Recognition of an acidic protein surface by an antibody Fv

An acidic surface poses a chemical problem: its carboxylates give up water reluctantly, and a binder must compensate them while also covering any nonpolar groups between them. On this Knr4/Smi1-like domain-containing protein from Desulfovibrio subterraneus, the site mixed such groups across loops, helices and strands.

Target sequence: MNMYCIGSAIDCVVMLAKENALRPPCPSDFIIDKFQAKYGVNIHKDHRALLSRVSNIFFRHYELLTITEREDSASELSEALLFLRENGVPKDWVPVCESNGDYFCVDSDGVVHFWSHNGPTDEKWESLAHWVKQVWIDGE

Starting Fv: VH: QVQLKESGPGLVAPSQSLSITCTVSGFSLTIFRVHWVRQPPGKGLEWLGVILGNDNKKYNSALMSRLSINRDNSKSQVFLKLNSLQTDDTAIYYCARLPFSFRSKSRYWGQGTLVTVSA VL: DIQMTQSPASLSASVGETVTITCRASENIRNYLAWYQHKQGKSPQLLVYNAANLAEGVPSRFSGSGSGTQFSLKINSLQPEDFGSYYCQHYLEYPSTFGGGTKLEIK

The two are predicted to dock like this:
Amino acid sequence: MNMYCIGSAIDCVVMLAKENALRPPCPSDFIIDKFQAKYGVNIHKDHRALLSRVSNIFFRHYELLTITEREDSASELSEALLFLRENGVPKDWVPVCESNGDYFCVDSDGVVHFWSHNGPTDEKWESLAHWVKQVWIDGE
Amino acid sequence: QVQLKESGPGLVAPSQSLSITCTVSGFSLTIFRVHWVRQPPGKGLEWLGVILGNDNKKYNSALMSRLSINRDNSKSQVFLKLNSLQTDDTAIYYCARLPFSFRSKSRYWGQGTLVTVSA
Amino acid sequence: DIQMTQSPASLSASVGETVTITCRASENIRNYLAWYQHKQGKSPQLLVYNAANLAEGVPSRFSGSGSGTQFSLKINSLQPEDFGSYYCQHYLEYPSTFGGGTKLEIK
């Protein structure tokens, strides 16, 4: 089994989390498409898979940023996106998860970056599946 | 340096309207949410409402018929309006940036302004 | 709306004691819960966010715990400056609500 396939990584999170889905529910494809049009971004296919299946799960120390129709959730992706854009983050970076005021972001090539308050770091994960396995599941 | 400061009328008569201005500095109203909270004398904290960066507003369910929140982004100001005042609307009124998950370190309160509703 | 039930409403304790204040949410709020200290004449001060994370500058004698619907604030080895009122608040969704508060007094 390819440990770095997004579907397998998500299945592992779902199996390990053991929690019921919480509010708000994960966004539909319609809600994600609407977000893309409104903010002029492309959601990477692996990021869409995460949003659709596990963006309402708190597991270990992380919860993903999510998209809601009213854009009023406590973990709202649009607010993180606008904050990062105001702070000079590249336009093709889309935030995935927050960590103590810093962010994991995926670029248009599917590479995950870690942005700190003082700008990007050298930390990278070659895909969201690597990030899910190495950071979210394994705690690296 | 993030700051919020409330400016209110002090004393207001019943049945009139209350207007309080929150002047902010050090952050953009188009990105950060601003909340209103009050505390009546001898009572607990009461959440009143919030204005989001996208201009959406949410209100305390018990007050929503009398309460409005608006802003002027060019002046960095948020406004609270409470209509049909009663004496039990006497309170210290605060504007604040309150916790939510991705901005958990960004916690700022104004000093508060006392508003007394009395004949 | 989500209701926050806080207990006790008042509490007397001596310096050096350990106290625990609890909050119950009427619905699952994950870890979207904050604790505040509020002293008369001051603005509320954040103590704990996301149920268990200490805010910057808060002494380590404060700790938060819980998730879902049951939450606690523990204060070890009370100091004179810890007396005042304490509030929990959920921020899962709007409307946000505070608990009824706990007044902590010197015995």

All structures were predicted, and every binding outcome was computed from them rather than measured. Heavy- and light-chain residues carry the prefixes H: and L:, target residues carry none, and numbering is sequential along each chain. Each design was made from, and compared with, the best one so far, called the parent sequence.

The predicted affinity conferred by H:S104A and L:Y32F trailed far behind that of the parent sequence. In CDR-H3, H:S104 had only grazed E98, whereas L:Y32 in CDR-L1 had hydrogen-bonded to E63 and rested against A74. The variant could not be placed reliably on the target. Losing the tyrosine hydroxyl was a plausible cause, although the two edits were not separated.

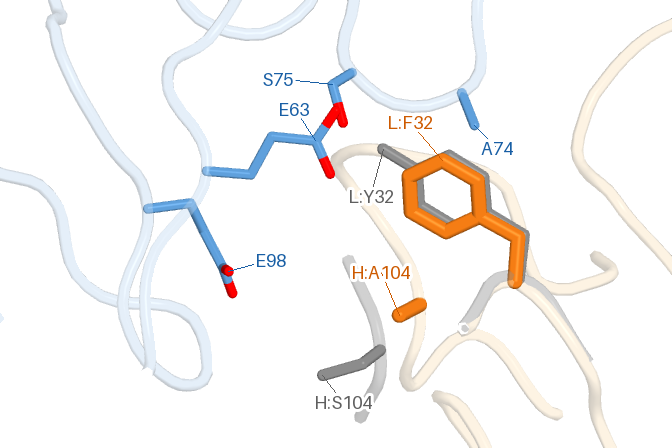
L:Y32F and H:S104A overlaid on the parent pose near E63, A74 and E98, with old side chains gray, new ones orange and target residues blue. These views use one predicted model apiece and draw its polar contacts as dashes; the description keeps to bonds found in a majority of the models.

The H:R33S variant's modelled binding greatly underperformed the parent sequence. This CDR-H1 arginine had formed a salt bridge with E79, lain against D72 and E79, and hydrogen-bonded to the backbone of D72 and S73. No dependable pose emerged with serine, which presumably lacked the reach and charge for these partners.

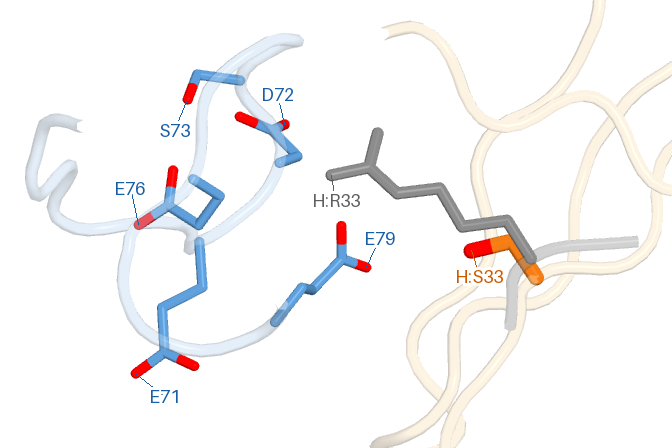
H:R33S overlaid on the parent pose near D72, S73 and E79.

With H:F102R, predicted binding weakened sharply. The CDR-H3 phenylalanine had packed against L65, S75, E98 and the target's Y103, and its replacement left the pose uncertain. Despite the nearby acids, this spot seemed to suit a nonpolar ring better than a cation that is costly to desolvate.

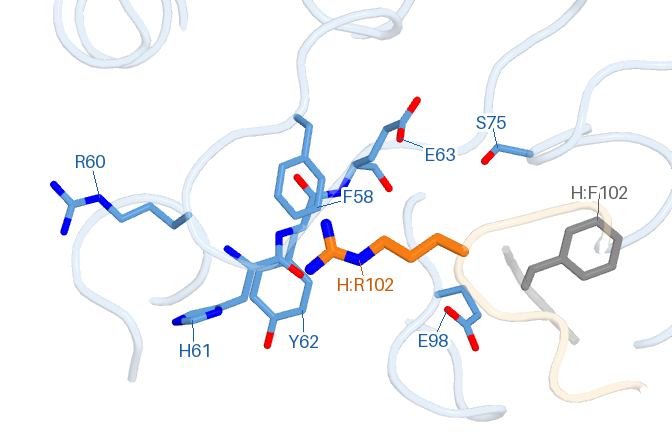
H:F102R overlaid on the parent pose near E63, S75 and E98.

Under H:S101Y, interaction with the target was predicted to be disfavoured. The CDR-H3 serine had hydrogen-bonded to S75, while the tyrosine variant had no well-defined pose. A large ring may not have fitted where a small hydroxyl group had.

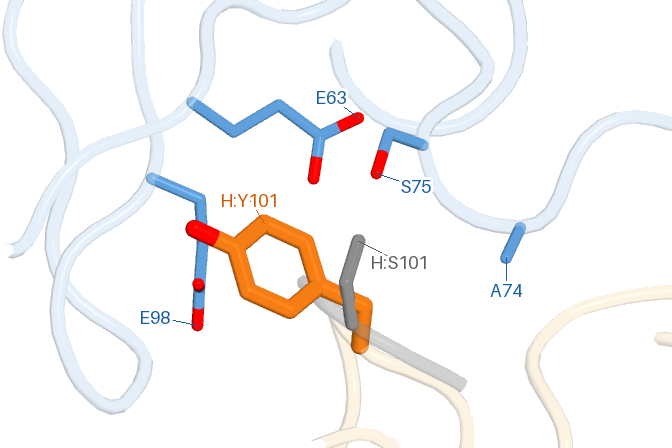
H:S101Y with E63, A74, S75 and E98.

With H:I31F and L:N28R in place, the binder fell far short of the parent sequence in the model. H:I31 in CDR-H1 had lain against the helical residues L82, F83 and E86; L:N28 in CDR-L1 had made no lasting contact. The variant's placement was unresolved. Phenylalanine might have crowded the helix, but the added arginine could also have contributed.

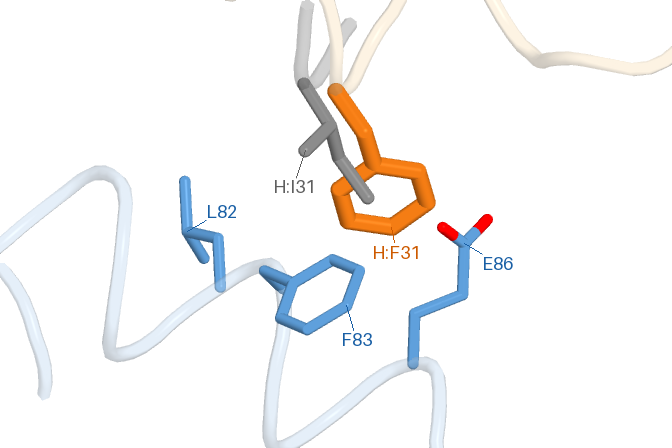
H:I31F overlaid on the parent pose near L82, F83 and E86.

For H:R33H with L:L92K, computed binding worsened. L:L92 in CDR-L3 had merely brushed R23 and A74, and again no reliable pose was found. Histidine, short and mostly neutral, probably could not replace the arginine's salt bridge to E79, though a lysine near R23 might also have been unwelcome.

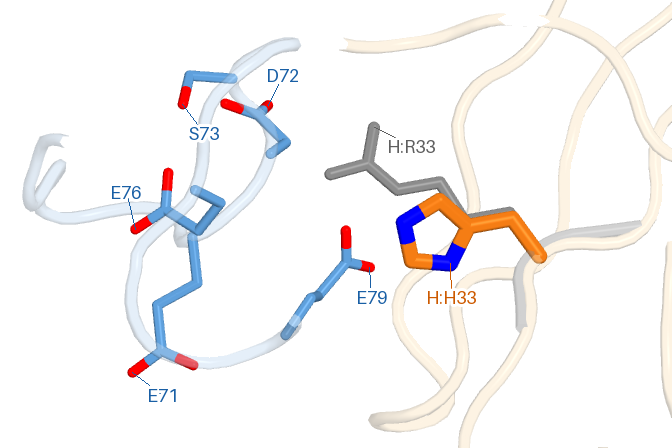
H:R33H overlaid on the parent pose near D72, S73 and E79.

The predicted affinity conferred by H:F100P and L:Y32H exceeded that of the parent sequence, and both edits were carried forward. Proline in CDR-H3 packed against A74, as phenylalanine had. Histidine gave up the tyrosine's contact with A74 but preserved the hydrogen bond to E63, which the earlier L:F32 could not have made. Proline may have stiffened the loop, but neither edit could be credited alone.

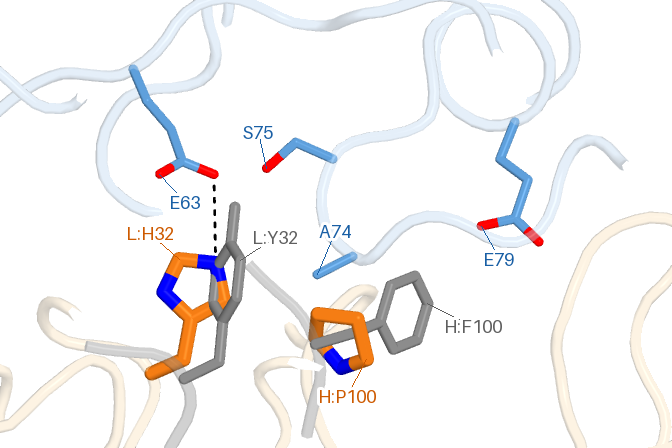
L:Y32H and H:F100P with E63, A74, S75 and E79.

The modelled binding of the H:L52Y and L:R30Q variant greatly underperformed the parent sequence. H:L52 in CDR-H2 had packed against D72. L:R30 in CDR-L1 had paired with E63, lain against F58 and hydrogen-bonded to the N56 backbone. The variant lacked a trustworthy pose; neutral glutamine could not form the salt bridge, and the bulkier tyrosine may have added strain.

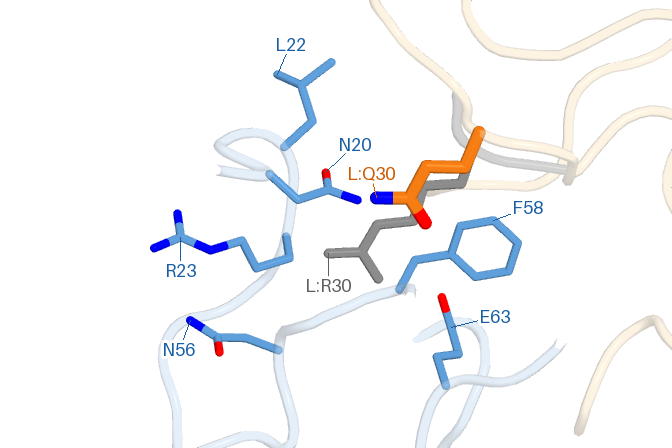
L:R30Q overlaid on the parent pose near N56, F58 and E63.

With L:N50D, predicted binding held roughly steady, and the edit was not kept. The CDR-L2 asparagine had scarcely reached E98, and aspartate made no persistent contact. Elsewhere, L:E27 and L:E93 gained salt bridges to R23 and H:K58 packed against D72, without net benefit. The position appeared to be peripheral.

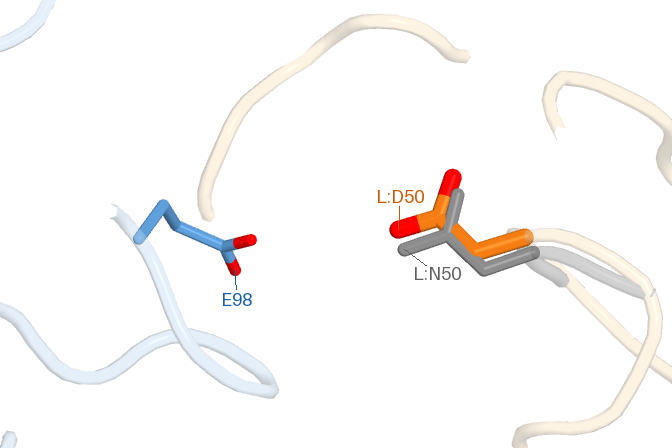
L:N50D with E98.

Under H:R103Y and L:N28F, interaction was predicted to be favoured, and this design became the parent sequence. In CDR-H3, the arginine had only skimmed F83, G101 and the target's Y103; the new tyrosine packed against the target's H117, while neighbouring H:F102 gained contact with F83. Position L:28 just brushed N20 both before and after. Better aromatic packing by CDR-H3 was a reasonable explanation, though it was not isolated.

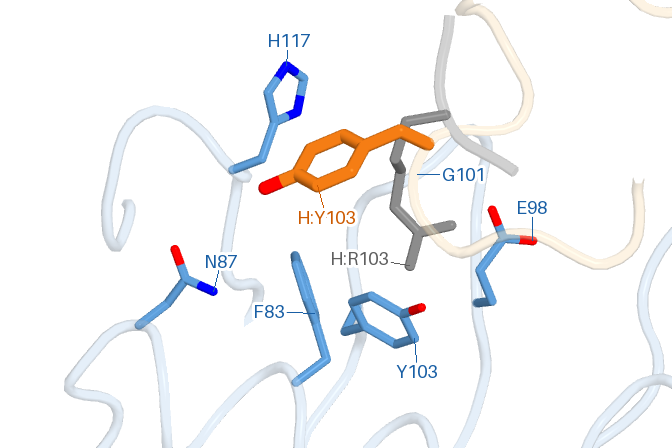
H:R103Y with target residues F83, G101, Y103 and H117.

With L:Y94L in place, the binder outperformed the parent sequence in the model, and the edit was retained. Both side chains at this CDR-L3 position made only glancing contact with D72, so local contacts did not explain the gain. Elsewhere, H:Y103 settled against G101, and H:K58 lost both its repulsive approach to R70 and its salt bridge with D72. A hydrogen bond from L:N53 to N100 also disappeared. The benefit may have been indirect.

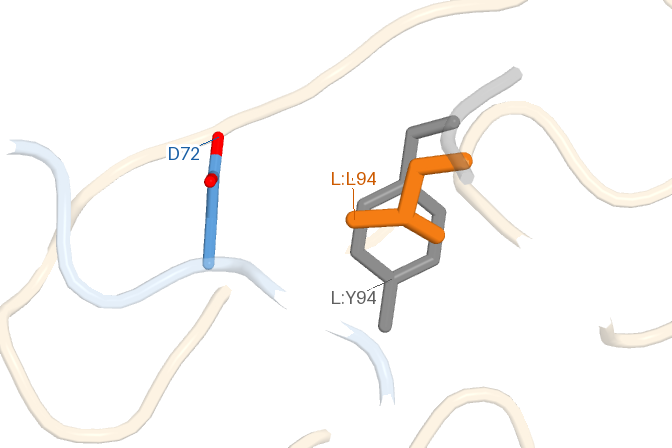
L:Y94L with D72.

For H:I31T with H:S101K, computed binding worsened greatly. Threonine touched and hydrogen-bonded to E86 but lost the isoleucine's packing on L82 and F83. Where serine had by now only grazed A74, lysine packed against E63 and A74, forming a salt bridge to the former and a backbone hydrogen bond to the latter. Meanwhile, H:F102 lost F83 and gained E98, and H:K105 left N100. The new polar bonds apparently did not repay the lost nonpolar packing.

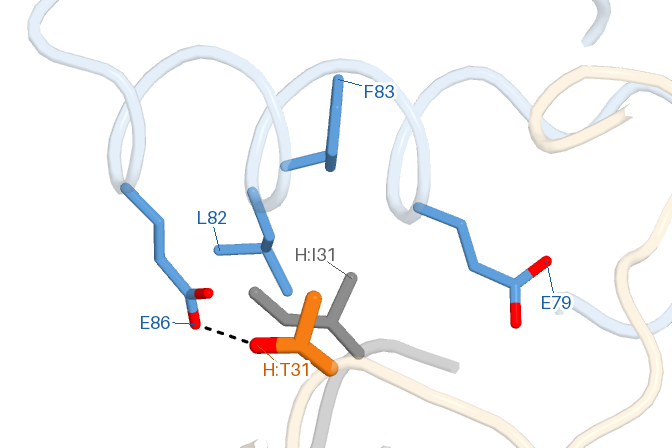
H:I31T with E79, L82, F83 and E86.

The predicted affinity conferred by L:Y49M and L:L94V trailed that of the parent sequence. Methionine lost the framework tyrosine's faint contact with N100, while valine packed more closely on D72 than leucine had. L:R30 gained a hydrogen bond to the R23 backbone and L:H32 gained A74, but H:K105 lost N100 and H:K58 again approached the like-charged R70. These last two shifts may have outweighed the gains.

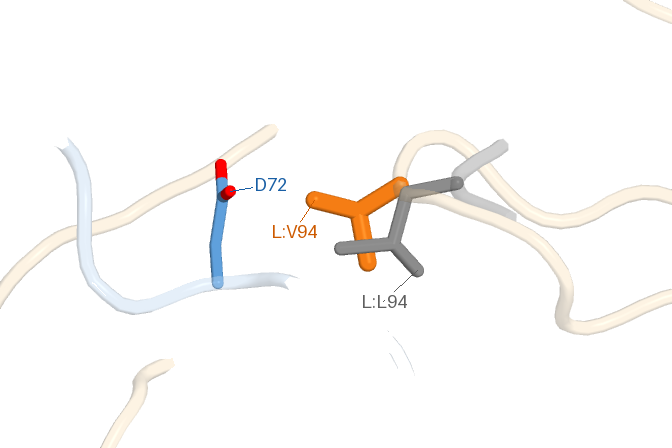
L:L94V with D72.

The H:R33G variant's modelled binding fell far below that of the parent sequence. Glycine removed the side chain that had paired with E79, packed against D72 and hydrogen-bonded to the S73 backbone, and no credible pose remained. Like serine, it pointed to a need for a long cationic group here.

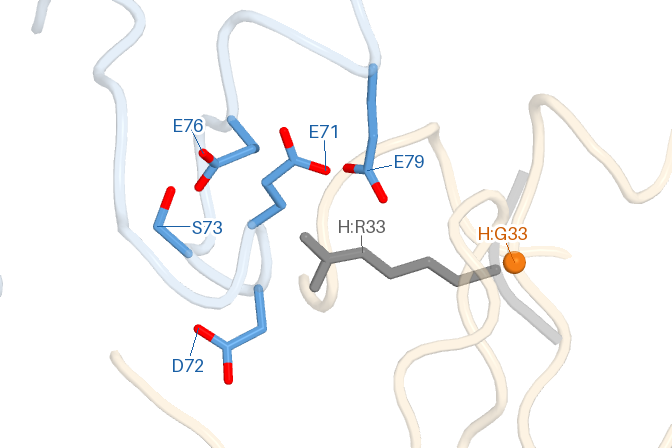
H:R33G overlaid on the parent pose near D72, S73 and E79.

With L:N31I, predicted binding was essentially unchanged, and the edit was not adopted. Asparagine and isoleucine at this CDR-L1 position both packed against F58. L:R30 left F58 and moved its hydrogen bond from the backbone of N56 to that of R23, while L:H32 gained A74. These exchanges seemed to cancel.

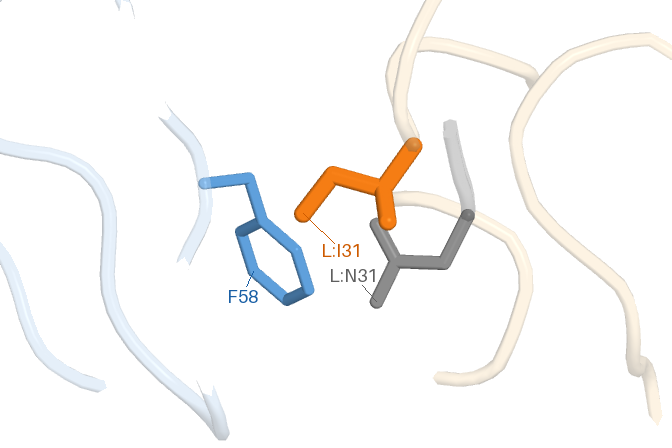
L:N31I with F58.

The best design overall combined H:F100P, H:R103Y, L:N28F, L:Y32H and L:Y94L. It had a confidently modelled interface and was predicted to bind far better than the starting Fv.

Final Fv: VH: QVQLKESGPGLVAPSQSLSITCTVSGFSLTIFRVHWVRQPPGKGLEWLGVILGNDNKKYNSALMSRLSINRDNSKSQVFLKLNSLQTDDTAIYYCARLPPSFYSKSRYWGQGTLVTVSA VL: DIQMTQSPASLSASVGETVTITCRASEFIRNHLAWYQHKQGKSPQLLVYNAANLAEGVPSRFSGSGSGTQFSLKINSLQPEDFGSYYCQHYLELPSTFGGGTKLEIK

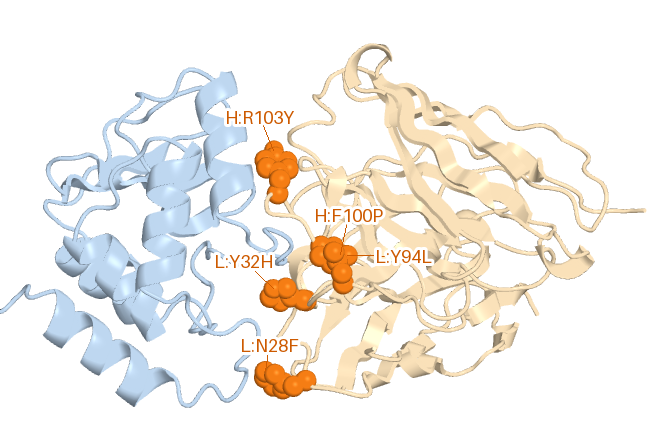
The final complex, with the target pale blue, the binder pale orange and side chains that differ from the start as orange spheres.

The predictions favoured a binder that met the target's acids at specific points: arginine at H:33 for E79 and the D72–S73 loop, arginine at L:30 for E63, and a hydrogen-bond donor at L:32, also for E63. Around these, they favoured isoleucine at H:31 against L82 and F83, and phenylalanine at H:102 against E79, A80, F83 and the target's Y103. Proline at H:100, tyrosine at H:103, phenylalanine at L:28 and leucine at L:94 completed the preferred set, though only the last was tested alone. L:50 and L:31 tolerated the replacements tried.

The predictions argued against shortening or neutralising either arginine and against placing charge at H:102. Less certainly, they disfavoured enlarging H:S101 or making H:I31 bulkier or polar. Even on this acidic surface, an added salt bridge did not appear to be worth the loss of packing against F83.